# Side-chain replacements in a nanobody against an Eggerthia catenaformis leucine-rich repeat protein

The target was a leucine-rich repeat domain-containing protein from Eggerthia catenaformis, possibly a single domain of it.

Target sequence: MGTKAFTGESTIIGLRLADTITTVEENSFAENKNLKIFIAGKGLSELKNYSLYHSLELKEIYLNKDLRKIGAQSFVWCSSLEKVVIPGKTTDVHTAAFYNCSDMVNVYGVKGSSAEKAANYNKIPFREL

Starting nanobody, numbered sequentially along the chain: QVQLQESGGGSVQAGGSLTLSCAASGYTYSILIMGWFRQAPGKENEGVAAISISTGVTTYADSVKGRFTISRDNAKDTVYLRMNSLKPEDTAIYYCASLDLDKATLEYYQYWGQGTQVTVSS

Predicted structure:
Amino acid sequence: MGTKAFTGESTIIGLRLADTITTVEENSFAENKNLKIFIAGKGLSELKNYSLYHSLELKEIYLNKDLRKIGAQSFVWCSSLEKVVIPGKTTDVHTAAFYNCSDMVNVYGVKGSSAEKAANYNKIPFREL
Amino acid sequence: QVQLQESGGGSVQAGGSLTLSCAASGYTYSILIMGWFRQAPGKENEGVAAISISTGVTTYADSVKGRFTISRDNAKDTVYLRMNSLKPEDTAIYYCASLDLDKATLEYYQYWGQGTQVTVSS
Repeated sequence: MGTKAFTGESTIIGLRLADTITTVEENSFAENKNLKIFIAGKGLSELKNYSLYHSLELKEIYLNKDLRKIGAQSFVWCSSLEKVVIPGKTTDVHTAAFYNCSDMVNVYGVKGSSAEKAANYNKIPFREL
Repeated sequence: QVQLQESGGGSVQAGGSLTLSCAASGYTYSILIMGWFRQAPGKENEGVAAISISTGVTTYADSVKGRFTISRDNAKDTVYLRMNSLKPEDTAIYYCASLDLDKATLEYYQYWGQGTQVTVSS
């Protein structure tokens, strides 16, 4: 799964994506059993719809401040997810990004951002960075 | 800034064990994740193991899973990499790294230690 959809110089353990990766496509890391921590590289501008779909062991996601968009159901069936850091003030977070996500998730972001609005709409705890 | 100091490298026979330490100093409250990377001669840098400072969540490269263990002390300023069942292909320079969030700029920074050599002879 993940290695087929992954291009560039990304780390396998999820400590950090390569800075040259701009987009995580639909299903890029779907069903990656070993991925527990996802860290965006500096160039990441978009998580497409379903991009981290069904990442069952994924617990923590650290996104960059320049990320433009998080698509619908990007984290659907990420049943172990505990922490998503969205530092971008203007990142457009689709309201359905967290649909059918973990009951344990907390969103960390900037007050007043789309991330806070999406978290609140889905009754997900929001914590200010 | 954060400074990272590795220790514990050395030479060992295949099948042996080593424990690496990485002590963080300076502005350590900004640290989100600490981890280990390695670079073998002629190869690209690869991630080995990482630990989230706030949660204790760990992750490992497939090549070291079951043999290596990353852990942190109670103060979260030092992490350890316990390496068991070492193989010649584990020979590399091991670098401690941290992922930090600057709250003023909301940018991630990654700091690196100077590296420590691990040599595993057959």

All structures and effects on binding described here were computed, and none was measured.

## Step 1: S52R

S52R, in the nanobody's CDR2, was predicted to weaken binding greatly. Ser52 had formed a hydrogen bond with target Glu60, whereas the arginine variant could not be placed reliably. Although arginine can pair with glutamate, it was probably too long for a site that suited serine. The starting design remained the template.

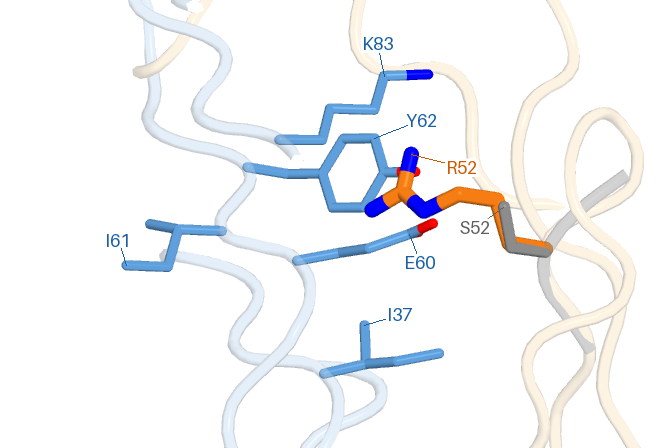
S52R overlaid on the earlier pose near target Glu60, Tyr62 and Lys83, with the old side chain gray, the new one orange and target residues blue. The close-ups each come from a single predicted structure, whose polar contacts are dashed; the text goes by what most predictions agree on, which may be fewer bonds.

## Step 2: S52R and E107W

Combining S52R with E107W in CDR3 also ranked far lower. Tryptophan removed the charge behind Glu107's salt bridge to target Lys65, and again no dependable pose emerged. Since S52R alone had done as much, the tryptophan's effect could not be judged.

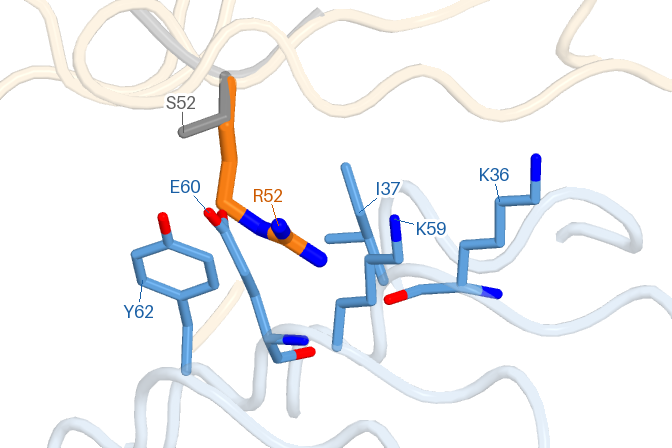
S52R overlaid on the earlier pose beside target Ile37, Glu60 and Tyr62.

## Step 3: I33V and L99F

I33V in CDR1 and L99F in CDR3 were together predicted to strengthen binding. The shorter Val33 kept its contacts with target Ile39 and Tyr62 but lost Leu15. Phe99 reached both Ile39 and Tyr62, where leucine had met only Ile39. Elsewhere, binder Ser52 gained a hydrogen bond to Tyr62, and binder Thr59 met Leu15. Trimming one side chain while enlarging the other may have improved the fit over this hydrophobic patch. The pair entered the template.

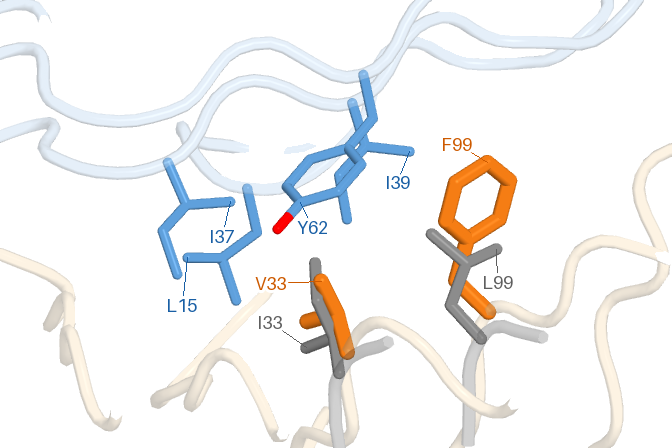
I33V and L99F with target Leu15, Ile37, Ile39 and Tyr62.

## Step 4: F99M and Y108V

F99M with Y108V was predicted to destabilize the complex severely. Phe99 had covered target Ile39 and Tyr62, while Tyr108 had lain against Leu63, Asn64 and Pro87 and hydrogen-bonded to the Leu63 backbone. The variant's pose was too uncertain to interpret. Losing both CDR3 rings at once may have removed too much contact surface.

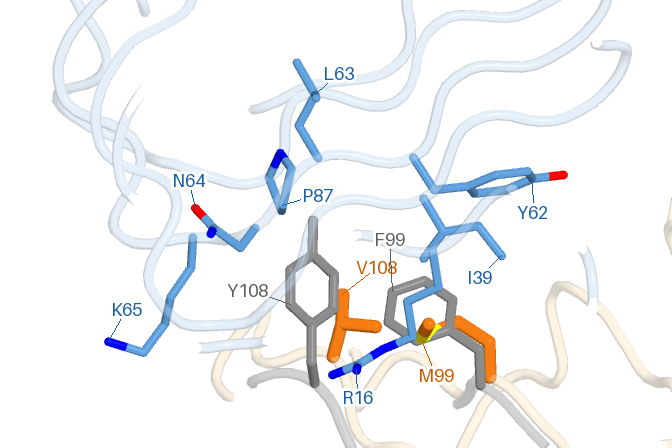
F99M and Y108V near target Ile39, Tyr62, Leu63 and Pro87.

## Step 5: Q110E

The CDR3 replacement Q110E was predicted to bind more tightly. Gln110 had rested against target Arg16 and hydrogen-bonded to it, and glutamate turned this into a salt bridge. The two side chains are nearly the same shape, so the added negative charge was the likely source of the gain. Glu110 was carried forward.

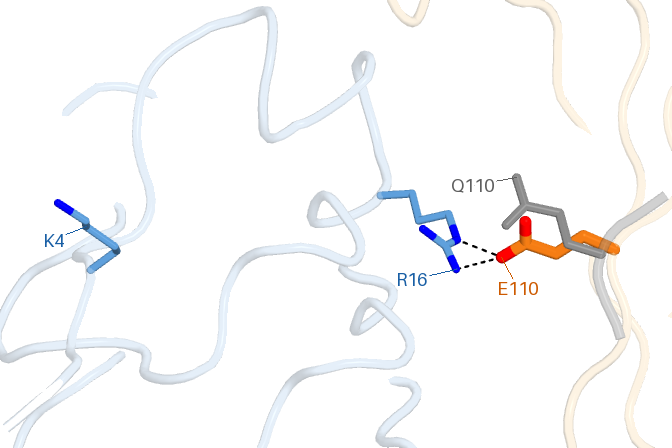
Q110E with target Arg16 and Lys4.

## Step 6: T59L, L106F and E107M

T59L, L106F and E107M together ranked lower than the template. In CDR2, Leu59 added contacts with target Phe6 and Ile13 but lacked the hydroxyl that had bonded to the Lys36 backbone. Phe106 reached target Val110 as well as Leu129, and Met107 touched target Lys65 without a salt bridge. The binder shifted, its framework meeting target Lys4 and Phe6 while its Asp62 lost a hydrogen bond to Asn34. The new nonpolar contacts apparently did not repay the polar ones lost.

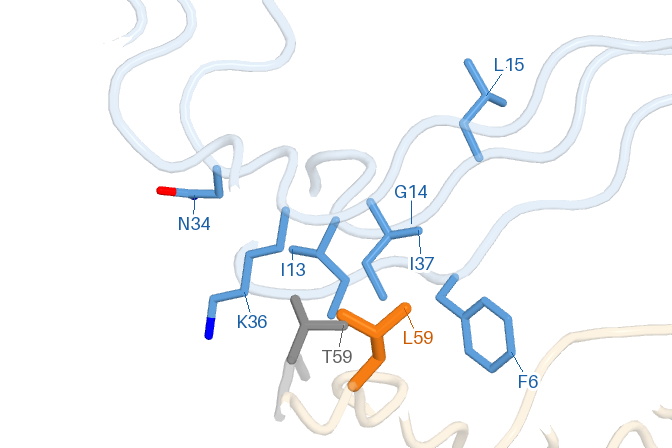
T59L with target Phe6, Ile13, Lys36 and Ile37.

## Step 7: A50T, V57I and F99L

A50T, V57I and F99L were predicted to weaken binding sharply. Thr50 met target Ile13 instead of Leu15, and Ile57 added Lys36 to valine's contacts with Ile37, Lys59 and Glu60. Leu99 kept Ile39 but traded Arg16, which Phe99 touched in this template, for Ile12. The pose moved, and binder Thr59 lost its bond to the Lys36 backbone. Extra bulk at positions 50 and 57 or the missing ring could each have contributed.

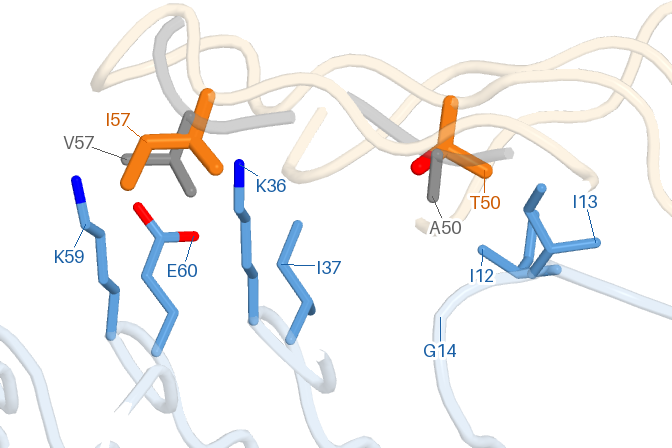
A50T and V57I with target Ile13, Lys36, Ile37 and Glu60.

## Step 8: V57Q, E107Y and Y108M

V57Q, E107Y and Y108M left predicted binding about unchanged, and were not kept. Gln57 retained target Lys59 and Glu60 but lost Ile37. Tyr107 lay against target Lys65 with no salt bridge, and Met108 only grazed Tyr62 and Leu63. Binder Phe37 gained contact with Arg16. Unless hidden gains offset the losses, neither the salt bridge nor Tyr108's hydrogen bond was essential.

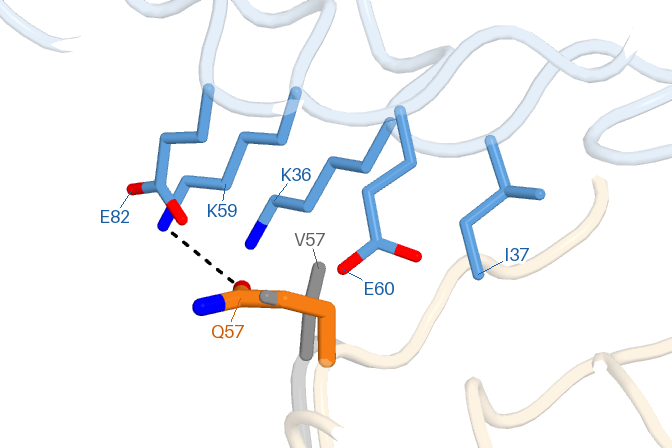
V57Q with target Ile37, Lys59 and Glu60.

## Step 9: V33P

V33P was predicted to bind more weakly. Proline still touched target Ile39 and Tyr62, but the binder shifted. Its Tyr108 parted from Leu63 and Asn64, while its Phe37 and Leu101 met Arg16 and Pro87, respectively. Proline restricts the backbone and lacks an amide hydrogen, so it may have altered how the binder sat on the patch.

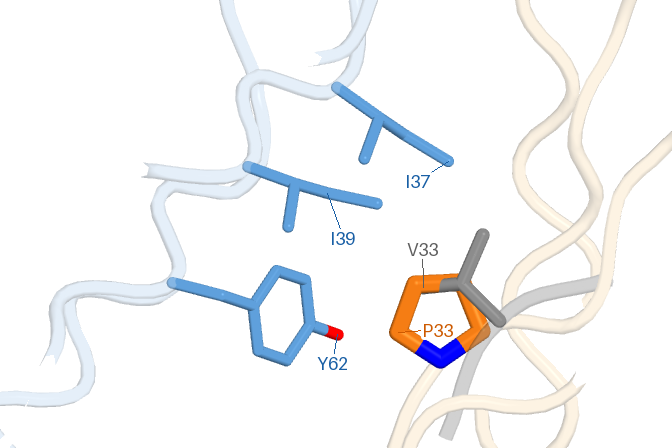
V33P with target Ile37, Ile39 and Tyr62.

## Step 10: A50M and I51W

A50M with I51W ranked far lower. Met50 reached target Phe6 and Ile37 instead of Leu15. Ile51 had only brushed Ile37, and Trp51 found no consistent partner. In the displaced pose, binder Thr59 and Asp62 lost their hydrogen bonds to the Lys36 backbone and Asn34. The added bulk probably did not fit at the base of CDR2.

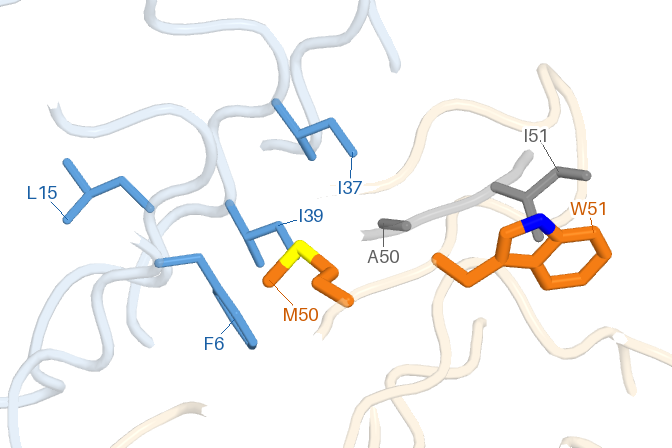
A50M and I51W with target Phe6, Leu15 and Ile37.

## Step 11: L101I

L101I, in CDR3, made no clear difference to predicted binding. The side chain exchanged target Leu129 for Pro87. Binder Phe37 and Leu106 gained contacts with Arg16 and Val110, while Tyr108 let go of Leu63 and Asn64. The isomer seemed merely to redistribute contacts, and the template kept leucine.

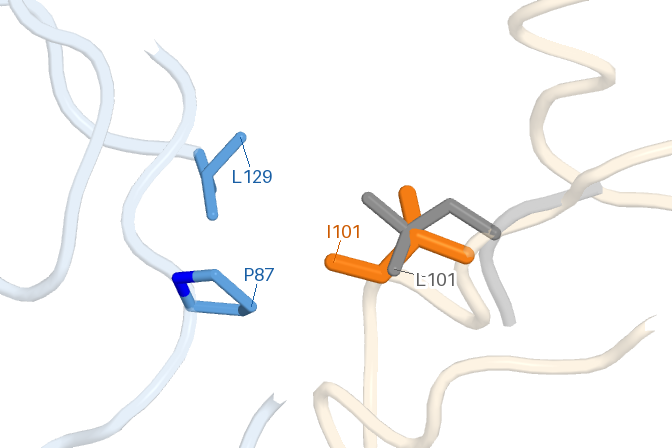
L101I with target Pro87 and Leu129.

## Step 12: A50G, L101W and Y108W

A50G, L101W and Y108W were jointly predicted to stabilize the complex. Trp101 spanned target Pro87 and Leu129, which isoleucine and leucine had each reached singly. Trp108 kept Tyr62 but gave up Leu63 and Asn64, and Gly50 made only faint contact with Leu15 and Ile37. As the pose adjusted, binder Phe37 met Arg16, Lys103 met Leu129, and the Leu106 backbone hydrogen-bonded to target Lys65. Broad rings in CDR3 and extra room at position 50 may have allowed closer seating, though no replacement could be credited alone. This became the template.

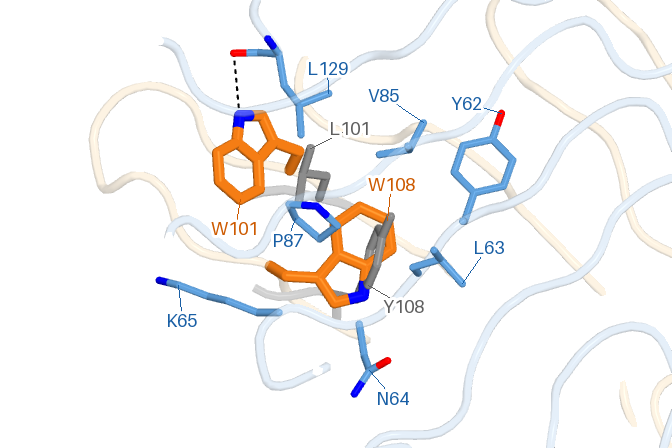
L101W and Y108W with target Tyr62, Lys65, Pro87 and Leu129.

## Step 13: T105K

With T105K, the design ranked about level with the template. Neither side chain at this CDR3 position held a lasting contact with the target, which probably explained the tolerance. Binder Glu110 lost some packing against Arg16, and the replacement was not retained.

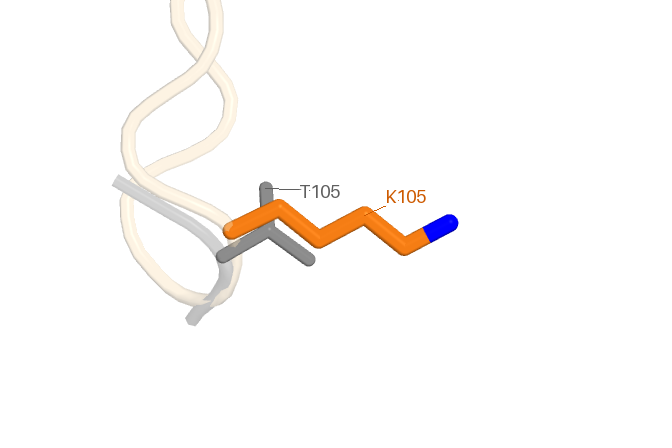
T105K, with no target residue close enough to be drawn.

## Step 14: S52D and K103R

S52D with K103R was predicted to weaken binding. Asp52 kept the hydrogen bond to target Tyr62 and formed a salt bridge with Lys83, but it put a negative charge beside Glu60, serine's former partner. Binder Ser54 lost its hydrogen bond to Lys83, and Arg103 did not keep lysine's contact with Leu129. Repulsion from Glu60 plausibly outweighed the new salt bridge, although K103R may have shared the cost.

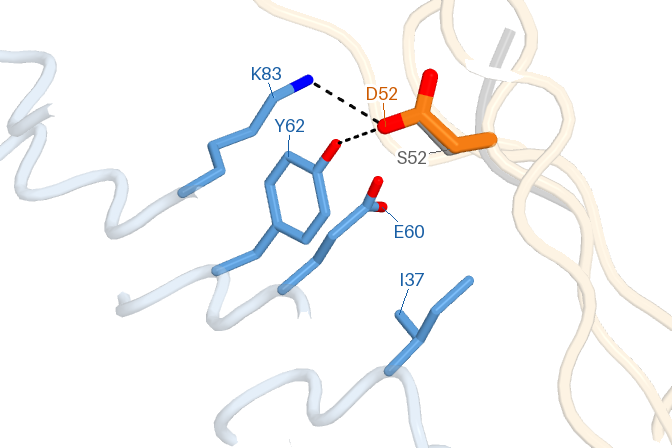
S52D with target Glu60, Tyr62 and Lys83.

## Step 15: V33I and V57T

V33I with V57T ranked lower. Ile33 touched target Ile39 and Tyr62 as valine had, and Thr57 added a Lys36 contact and a hydrogen bond to Glu60. However, the hydrogen bonds from binder Ser54 to Lys83 and from the Leu106 backbone to target Lys65 disappeared. The contacts at the replaced positions did not explain the decline.

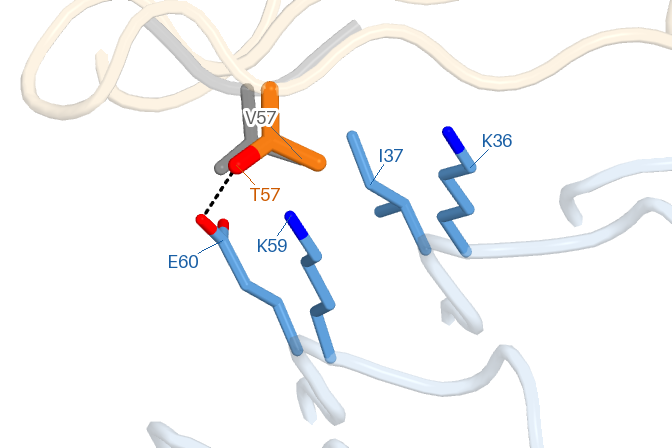
V57T with target Lys36, Ile37, Lys59 and Glu60.

## Step 16: V33W, S52T and F99V

V33W, S52T and F99V were predicted to destabilize the complex greatly. The original side chains had covered target Arg16, Ile39 and Tyr62 and hydrogen-bonded to Glu60 and Tyr62. No trustworthy pose was found for the variant. Crowding at position 33 or 52 and a gap at 99 were all possible causes.

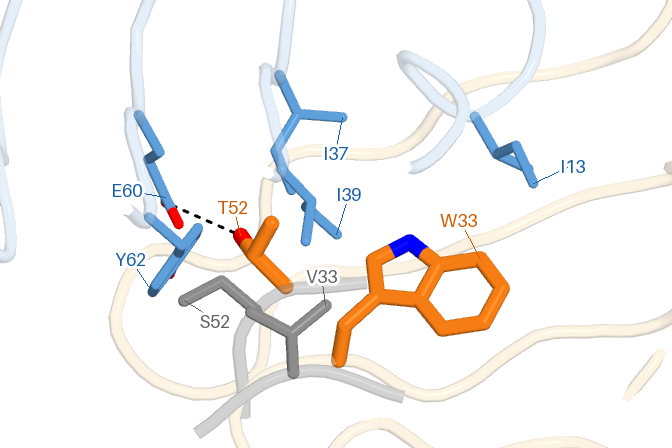
V33W and S52T near target Ile39, Glu60 and Tyr62.

## The final design

The best design was the template from step 12, carrying I33V, A50G, L99F, L101W, Y108W and Q110E. It ranked far higher than the start, and its interface was predicted with confidence.

Final nanobody sequence: QVQLQESGGGSVQAGGSLTLSCAASGYTYSILVMGWFRQAPGKENEGVAGISISTGVTTYADSVKGRFTISRDNAKDTVYLRMNSLKPEDTAIYYCASFDWDKATLEWYEYWGQGTQVTVSS

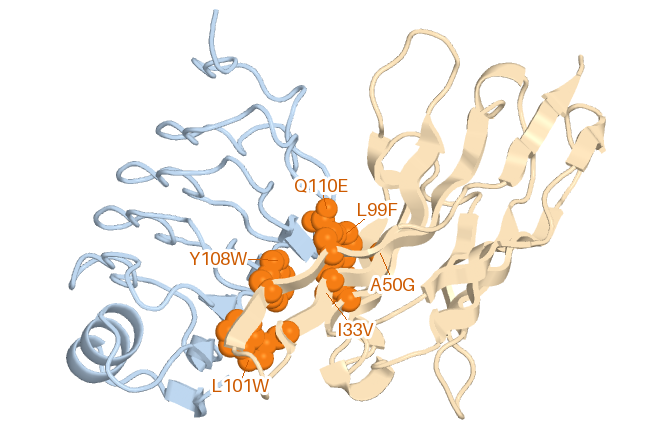
The final complex, with the target pale blue, the binder pale orange and side chains differing from the start as orange spheres.

## What the target wants from a binder

The predictions favored hydrophobic cover for target Ile39 and Tyr62, supplied by binder Leu32, a compact Val33, and the rings of Phe99 and Trp108. They also favored a broad side chain at 101 to span Pro87 and Leu129, and very little bulk at 50. These size preferences came mostly from combined replacements. The clearest single gain was an acid at binder position 110, opposite target Arg16.

Along CDR2, the favored design used small, neutral hydroxyl side chains: Ser52 and Thr55 for target Glu60, Ser54 for Lys83, and Thr59 for the Lys36 backbone. Val57 lay against Ile37, and framework Asp62 and Lys65 hydrogen-bonded to target Asn34. Binder position 105 tolerated lysine, and the salt bridge from 107 appeared dispensable.

The predictions argued most directly against arginine at 52 and proline at 33. With less certainty, they disfavored an acid at 52, larger side chains at 33, 50 and 51, and the loss of the ring at 99 or the hydroxyl at 59.